The target is a DUF3846 domain-containing protein from Mycobacteriales.

Target sequence: MAKTIMAAFIPADENEAIELVHFEPGDITFMQEKVGGYFDVADSQVHEASLWFDDEGKIKKRDVNSRATLILWLENRWRDVDALAGDVLVTGQPDETGVLTSIPESLLDGIAGMYNWKYEVQTGGDDWSGNQVICANYFEAIAKAVGLSRRWMLVTAIRVVQA

Starting minibinder sequence: SREALERVFEAFEEFIEDFEEDYEEVLEQFEEDLEEAGEFESLEDVFFNFNENKNDAIDKAFRHMAQAVQDDPGIENPIAMVTKLSKIKYALQ

Structure prediction before any mutation:
Amino acid sequence: MAKTIMAAFIPADENEAIELVHFEPGDITFMQEKVGGYFDVADSQVHEASLWFDDEGKIKKRDVNSRATLILWLENRWRDVDALAGDVLVTGQPDETGVLTSIPESLLDGIAGMYNWKYEVQTGGDDWSGNQVICANYFEAIAKAVGLSRRWMLVTAIRVVQA
Amino acid sequence: SREALERVFEAFEEFIEDFEEDYEEVLEQFEEDLEEAGEFESLEDVFFNFNENKNDAIDKAFRHMAQAVQDDPGIENPIAMVTKLSKIKYALQ
């Protein structure tokens, strides 16, 4: 019996809406078609998600995927280190048996949910500090947090939470 | 299957050969950059360029392996294998 997973397709063109898609977790042809070539993967540990992209996207000079890149930039490993080029497919990570899983609910809430968001930072300790700014757009909240991390040298981590 | 595993090993052997050639070029450029560094040049720039060139060589080698995995119908779980390859690549960079 064919089993499908749910993923988010994030076009590099910010004017194109993010789409929720369903496909069989072993369907590499579908994944290659969505990213536009052979795929590579970047992991988001914050969301436990896999972001699939064209492994030659930069060579092909495809546009930076700002929305997908911002998701990765929630964590220090990726922030200001690398960016994703071209269209991106977002799934969960493979499970313990190597089978690809659906996009995590935490990330689906950001991408498709109708929530307000706020951003918070750490400055060396375990405490999270925020302000009064409320964002209606998940990616806007991430971008503001990234911007703050660049202006404030003591920032050691960022996060985005529902307001 | 055994035939698929042999093809994966061939891709790995190609990775080693490609990386060694590319890395030798990276080292040669690094040596030239160090020799050309003067009072007005930053050693930080020289090491930054070395690191960028090293990461490009690693990326190229892993890209070739991952594409071979995606093209091989004998590989049982190419998605899981690409995931593992990508984790190793990023750990080296």
């Amino acid at each position: 019996m064919a089993k499908t997973i749910m993923a988010a397709f994030i076009p590099a063109d910010e004017n194109e809406a993010i789409e929720l898609v369903h496909f069989e977790p072993g369907d590499i042809t579908f994944m290659q078609e969505k990213v536009g070539g052979y795929f590579d993967v970047a992991d988001s540990q914050v969301h436990e998600a896999s972001l699939w992209f064209d492994d030659e996207g930069k060579i092909k000079k495809r546009d930076v995927n700002s929305r997908a890149t911002l998701i990765l930039w929630l964590e220090n490993r990726w922030r200001d280190v690398d960016a994703l080029a071209g269209d991106v497919l977002v799934t969960g990570q493979p499970d313990e048996t190597g089978v690809l899983t659906s996009i995590p609910e935490s990330l689906l809430d950001g991408i498709a949910g109708m929530y307000n968001w706020k951003y918070e930072v750490q400055t060396g300790g375990d405490d999270w500090s925020g302000n009064q700014v409320i964002c209606a757009n998940y990616f806007e909240a991430i971008a503001k947090a990234v911007g703050l991390s660049r202006r404030w040298m003591l920032v050691t981590a960022i996060r985005v939470v529902q307001a | 299957s055994r035939e698929a595993l042999e093809r994966v090993f061939e891709a790995f052997e190609e990775f080693i050969e490609d990386f060694e050639e590319d890395y030798e070029e990276v080292l040669e450029q690094f040596e030239e950059d160090l020799e050309e560094a003067g009072e007005f040049e930053s050693l930080e720039d020289v090491f930054f360029n070395f690191n960028e060139n090293k990461n490009d060589a690693i990326d190229k080698a892993f890209r070739h392996m991952a594409q071979a995995v995606q093209d091989d119908p004998g590989i049982e779980n190419p998605i899981a294998m690409v995931t593992k390859l990508s984790k190793i690549k990023y750990a080296l960079q």

All structures and outcomes here are computed, with each verdict resting on a score for the predicted interface and not on an experiment.

## Mutant 1: D71F and A80N

With D71F in binder helix 2 and A80N in helix 3, predicted affinity is essentially unchanged. Asp71 packs against and hydrogen-bonds to the target's Tyr38, whereas Phe71 only grazes that ring. Asn80 rests on target Gly98, as alanine does. The hydrogen bond to Tyr38 seems dispensable here, and the starting design remains the best so far.

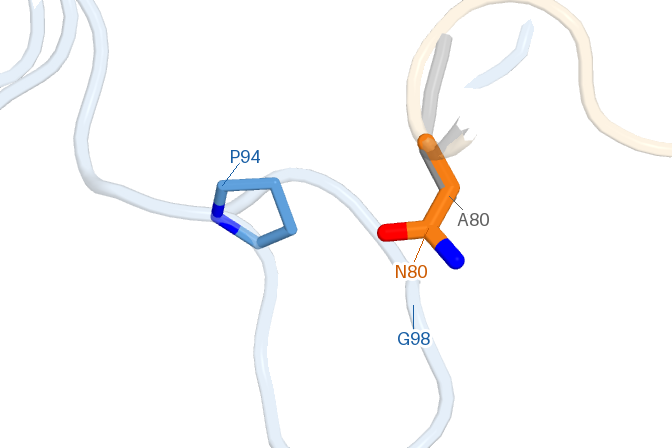
A80N beside target Pro94 and Gly98, with the old side chain gray, the new one orange and target residues blue. Here and below, any dashes link polar atoms that lie close in one sampled model; the discussion ignores those that don't recur across predictions.

## Mutant 2: R63E and Q70L

Combining R63E and Q70L, both in helix 2, is predicted to weaken binding greatly. Originally, Arg63 lies against target Asp55, while Gln70 packs on target Tyr38 and Phe39 and hydrogen-bonds to Gln32 and the Phe39 backbone. The mutant cannot be placed reliably, so its contacts are unknown. Glutamate may be repelled by Asp55, and leucine's side chain cannot hydrogen-bond, but the two effects cannot be separated.

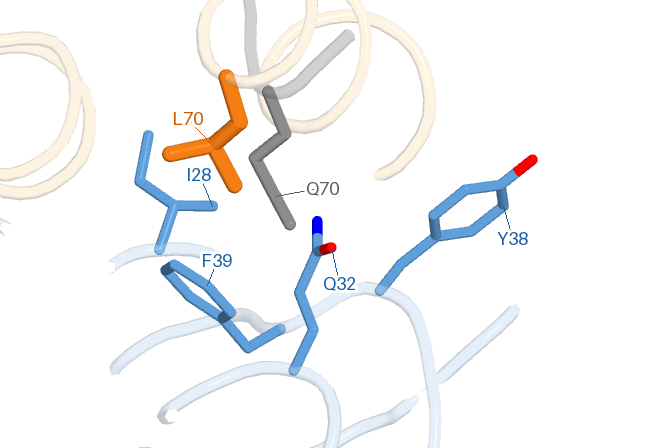
Q70L with target Ile28, Gln32, Tyr38 and Phe39.

## Mutant 3: Q70R and K87E

Q70R, paired with K87E in helix 3, leaves the score about level. Arg70 keeps the hydrogen bond to target Gln32 and the contact with Tyr38, but lets go of Phe39. Lys87 only brushes target Asp43, and Glu87 puts a like charge near it. Binder Gln67 also stops packing on target Asp55. These apparent costs scarcely register, but neither mutation is kept.

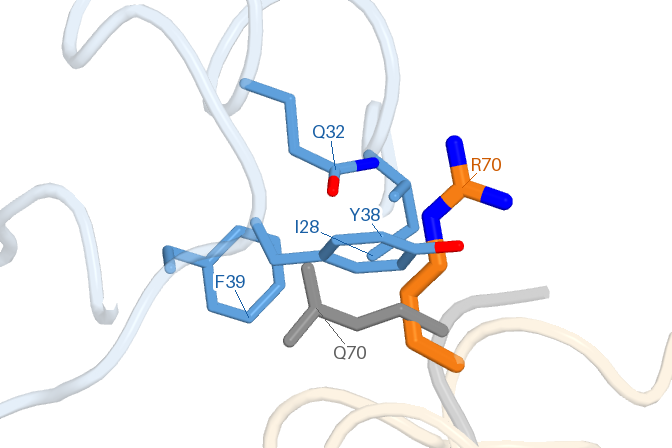
Q70R with target Ile28, Gln32, Tyr38 and Phe39.

## Mutant 4: R63Y and N77Y

The modelled interface deteriorates sharply with R63Y and N77Y. Tyr63 retains contact with target Asp55 and adds packing and a hydrogen bond to Glu56, but binder Gln67 loses its hydrogen bonds to both acids. In the loop before helix 3, Asn77 hydrogen-bonds to the target's Gly98 backbone, which Tyr77 hardly reaches. One new hydrogen bond probably cannot repay the polar contacts lost.

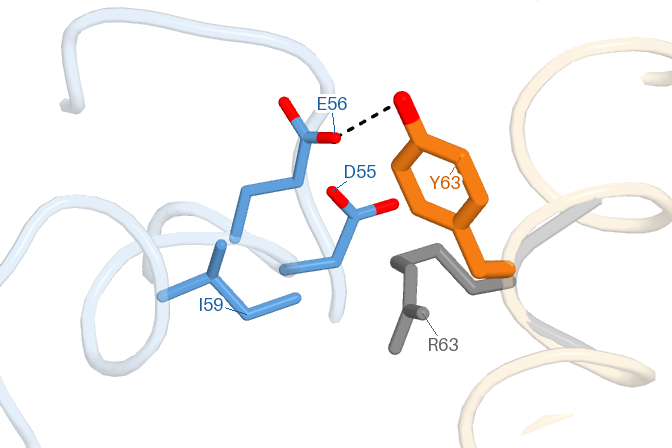
R63Y with target Asp55, Glu56 and Ile59.

## Mutant 5: A11K and T83H

A11K in helix 1 together with T83H in helix 3 is superior by the score. Position 11 has no lasting contact with the target as either residue. Thr83 packs only on target Pro94, whereas His83 also reaches the strand residues Val41 and Asp43, hydrogen-bonding to the latter. A ring offering both packing surface and polar nitrogens plausibly suits this mixed patch, although it is not tested alone. Both mutations enter the best design so far.

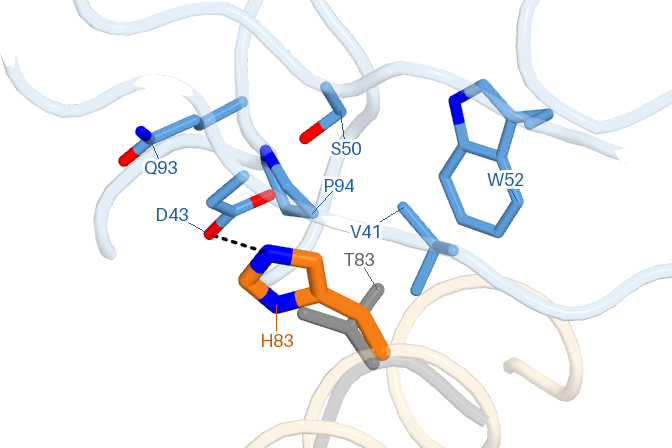
T83H with target Val41, Asp43, Ser50, Trp52, Gln93 and Pro94.

## Mutant 6: Q67H and A80T

Predicted affinity hardly moves with Q67H in helix 2 and A80T in helix 3. Gln67 hydrogen-bonds to target Asp55 and Glu56; histidine keeps the first bond and the packing on Tyr38, but merely leans on Glu56. Thr80 adds a hydrogen bond to the target's Gly98 backbone. Loss and gain may cancel, or both may be minor. Neither mutation is retained.

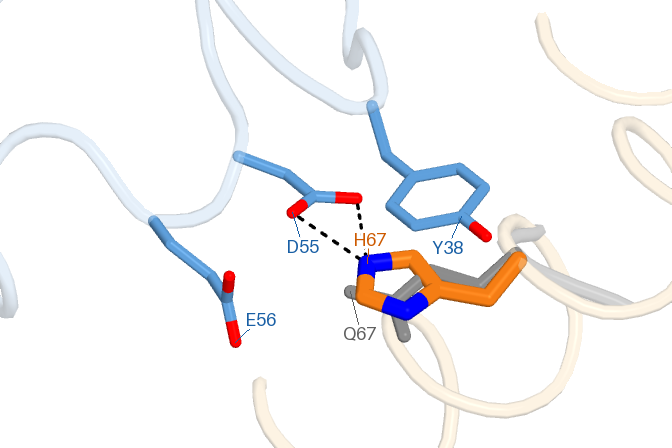
Q67H with target Tyr38, Asp55 and Glu56.

## Mutant 7: E36N and A80L

The modelled interface improves with E36N in helix 1 and A80L in helix 3. Neither Glu36 nor Asn36 steadily touches the target. Leu80 extends alanine's contact with target Gly98 to Pro94, and neighboring binder Ile79 now reaches target Phe39. Added nonpolar packing is the likely reason, since polar Asn80 and Thr80 do not pack on Pro94 and bring no gain in their mutants. A contribution from Asn36 remains possible, and both mutations join the best design so far.

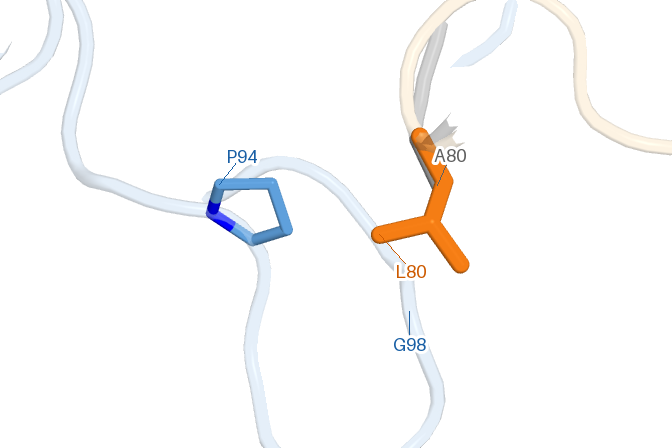
A80L with target Pro94 and Gly98.

## Mutant 8: V82A and Y90D

Two helix 3 mutations, V82A and Y90D, lower predicted affinity. Ala82 still meets target Phe39, with less side chain than valine. Tyr90 packs against Arg77 and Trp78 in a target loop, and Asp90 trades this for a salt bridge to Arg77. That charge pair, even with a new contact between binder His83 and target Trp52, apparently does not compensate for shrinking both side chains.

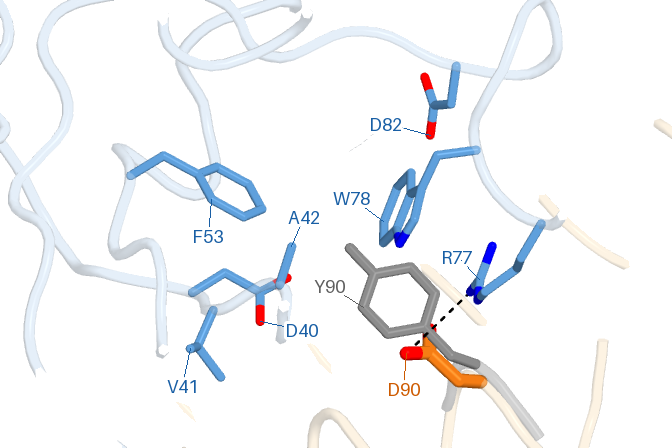
Y90D with target residues including Arg77, Trp78 and Asp82.

## Mutant 9: R63N and I79V

By the score, R63N with I79V is far inferior to the best design so far. Asn63 still touches target Asp55 but lacks arginine's complementary charge. Ile79, early in helix 3, fits among target Gly26, Ile28, Met31, Phe39, Trp52 and Leu100. Valine, one carbon smaller, reaches only Met31, Trp52 and Leu100. Underfilling this hydrophobic pocket is a likely cost, and the missing charge may add to it.

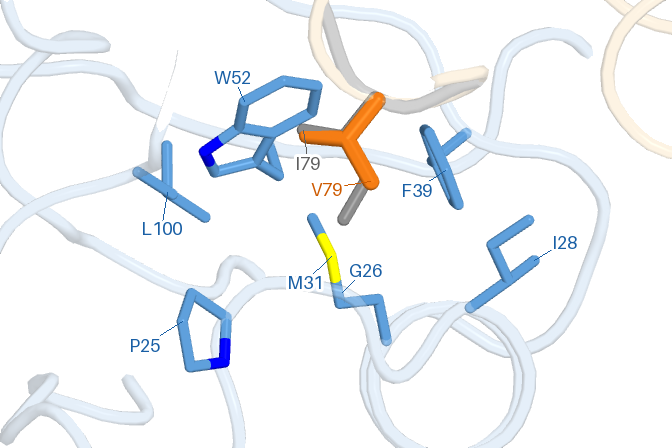
I79V with target residues including Gly26, Ile28, Met31, Phe39, Trp52 and Leu100.

## Mutant 10: V82K and Y90L

Predicted affinity falls steeply with V82K and Y90L. Lys82 keeps valine's contact with target Phe39 and hydrogen-bonds to its backbone, while binder Gln70 loses its own bond to that backbone. Binder Ile79 also parts from target Leu100. Leu90 preserves packing on target Arg77 and Trp78, though without an aromatic face. Lysine may be disturbing its neighbors, but leucine could share the blame.

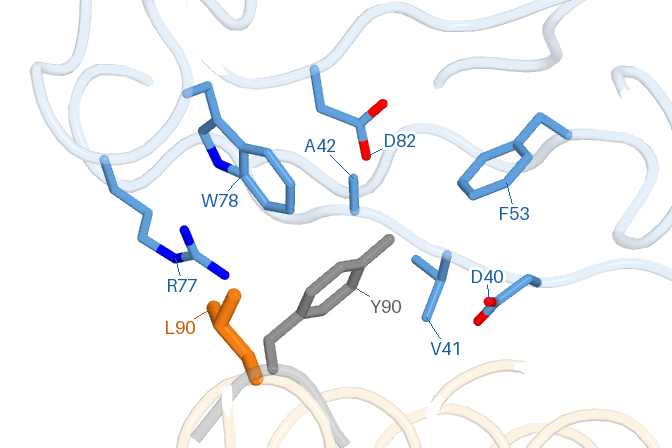
Y90L with target residues including Phe53, Arg77 and Trp78.

## Mutant 11: V82I and S86K

V82I and S86K, a turn apart in helix 3, make the modelled interface deteriorate severely. Ile82 packs on target Phe39 much as valine does. Ser86 hydrogen-bonds to target Asp40 and the Val41 backbone; Lys86 keeps the backbone bond and forms a salt bridge with Asp40. However, the best design's salt bridges from binder Lys89 to Asp40 and from Lys87 to target Asp43 both vanish. An extra lysine may crowd this strand and compete for its acids.

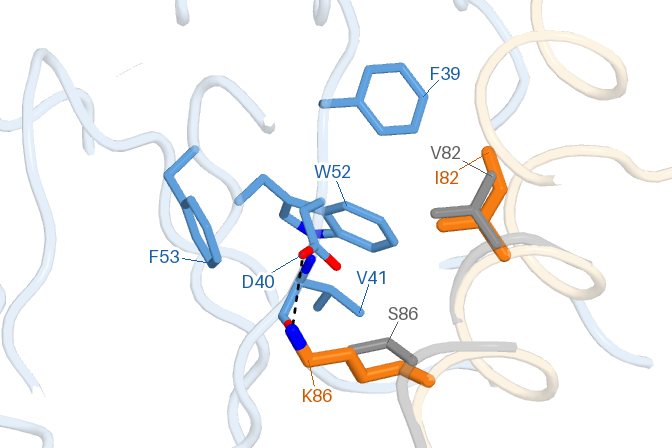
S86K and V82I with target Phe39, Asp40, Val41, Trp52 and Phe53.

## Mutant 12: Q70A and K87Y

The pair Q70A and K87Y is predicted to weaken binding. Ala70 touches only target Tyr38, giving up Gln32 and Phe39. Tyr87 forfeits the salt bridge to target Asp43 and finds no stable partner. Binder Ile79 also leaves target Phe39, and Ser86 loses its hydrogen bond to target Asp40, suggesting a general loosening along the strand.

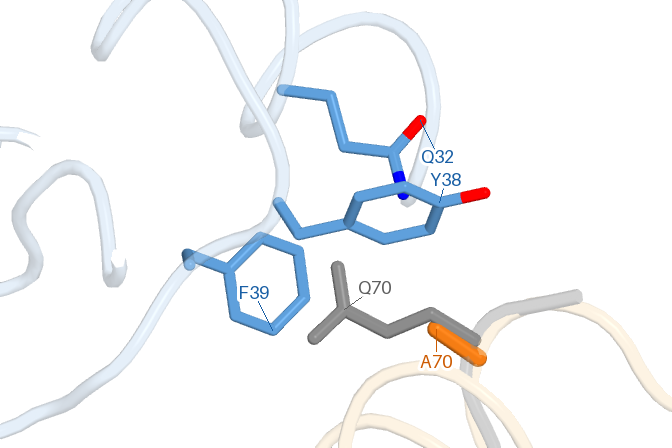
Q70A with target Gln32, Tyr38 and Phe39.

## Mutant 13: Q70V and N77S

Q70V with N77S is inferior by the score. Val70 packs on target Ile28, Tyr38 and Phe39, but makes neither of glutamine's hydrogen bonds. Ser77, shorter than asparagine, loses the link to the target's Gly98 backbone. Nonpolar contact at position 70 seems insufficient to offset the polar losses at the two sites.

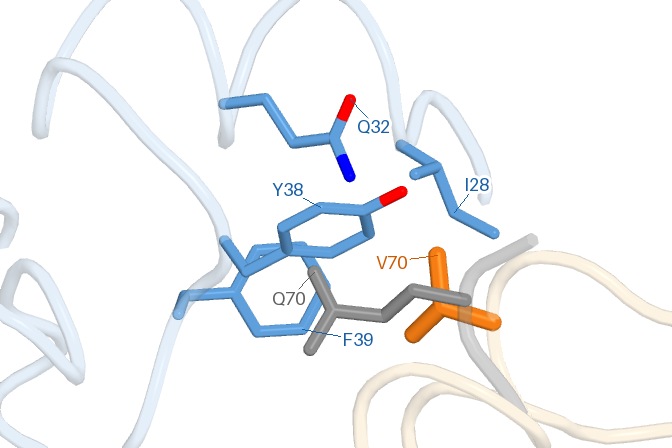
Q70V with target Ile28, Gln32, Tyr38 and Phe39.

## Mutant 14: Q70K and N77V

Introducing Q70K and N77V brings a large drop in predicted affinity. Lys70 preserves glutamine's contacts with target Tyr38 and Phe39, including the backbone bond, but not with Gln32. Val77 cannot replace the hydrogen bond to target Gly98 and only skims Thr97. Binder Ile79 loses target Phe39 and Leu100, and binder Asp59 approaches the like-charged target Asp40. One inference is that Asn77 helps seat Ile79, though Ser77 causes no such loss of packing.

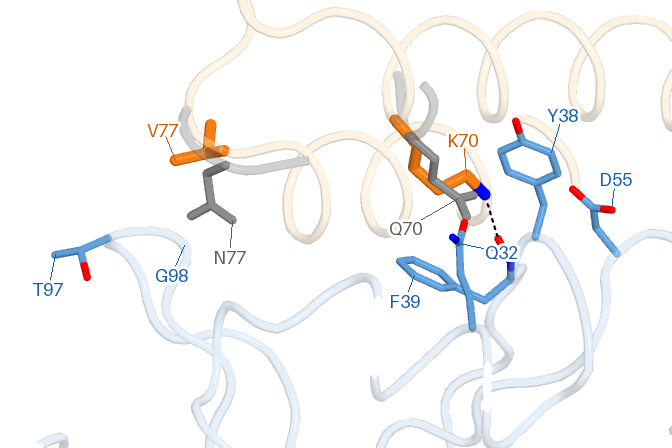
Q70K and N77V with target Gln32, Tyr38, Phe39, Asp55, Thr97 and Gly98.

## Mutant 15: Q70N and K87D

With Q70N and K87D, the modelled interface deteriorates. Asn70 keeps both hydrogen bonds but no longer packs on target Phe39. Asp87 replaces the salt bridge to target Asp43 with a like-charge pairing, and binder Gln67 and Ser86 lose hydrogen bonds to target Asp55 and Asp40, respectively. Glu87 is tolerated in mutant 3, so charge reversal may matter chiefly when there is a salt bridge to lose.

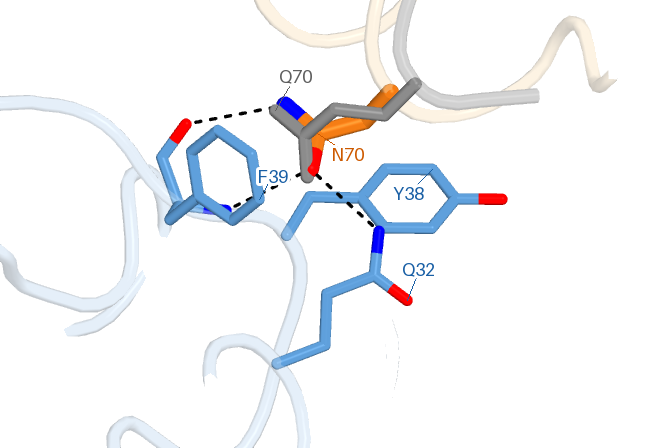
Q70N with target Gln32, Tyr38 and Phe39.

## The overall best design

Mutant 7, carrying A11K, E36N, A80L and T83H, is the overall best. It is far superior to the start by the score, and its interface is predicted with confidence.

Final sequence: SREALERVFEKFEEFIEDFEEDYEEVLEQFEEDLENAGEFESLEDVFFNFNENKNDAIDKAFRHMAQAVQDDPGIENPILMVHKLSKIKYALQ

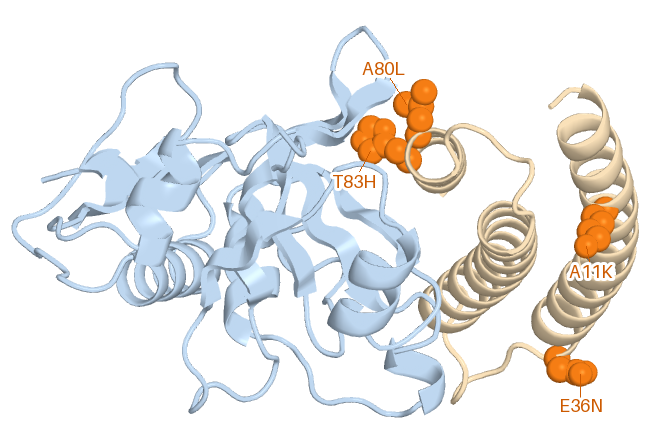
The final complex, with the target pale blue, the binder pale orange and side chains that differ from the start as orange spheres.

## What the target wants

The predictions favor a nonpolar center on binder helix 3: Ile79 filling the pocket around target Met31, Phe39 and Trp52, Leu80 covering Pro94 and Gly98, and a compact Val82 against Phe39. Along the target's acidic strand, they favor a polar ring at binder position 83, a small hydrogen-bonding Ser86, and lysines at 87 and 89 facing Asp43 and Asp40. Aromatic Tyr90 suits the target's Arg77 and Trp78.

Elsewhere on the binder, they favor positive Arg63 and a hydrogen-bond donor at 67 near target Asp55, Asn77 bonding to the Gly98 backbone, and a long polar side chain at 70 that reaches Gln32. Position 71 appears more forgiving.

Because the mutations come in pairs, these assignments are inferences. The predictions argue against shrinking Ile79 or Tyr90, replacing Arg63 or Asn77, putting nonpolar residues at 70, and adding lysines at 82 or 86, where a new contact comes with the loss of existing ones.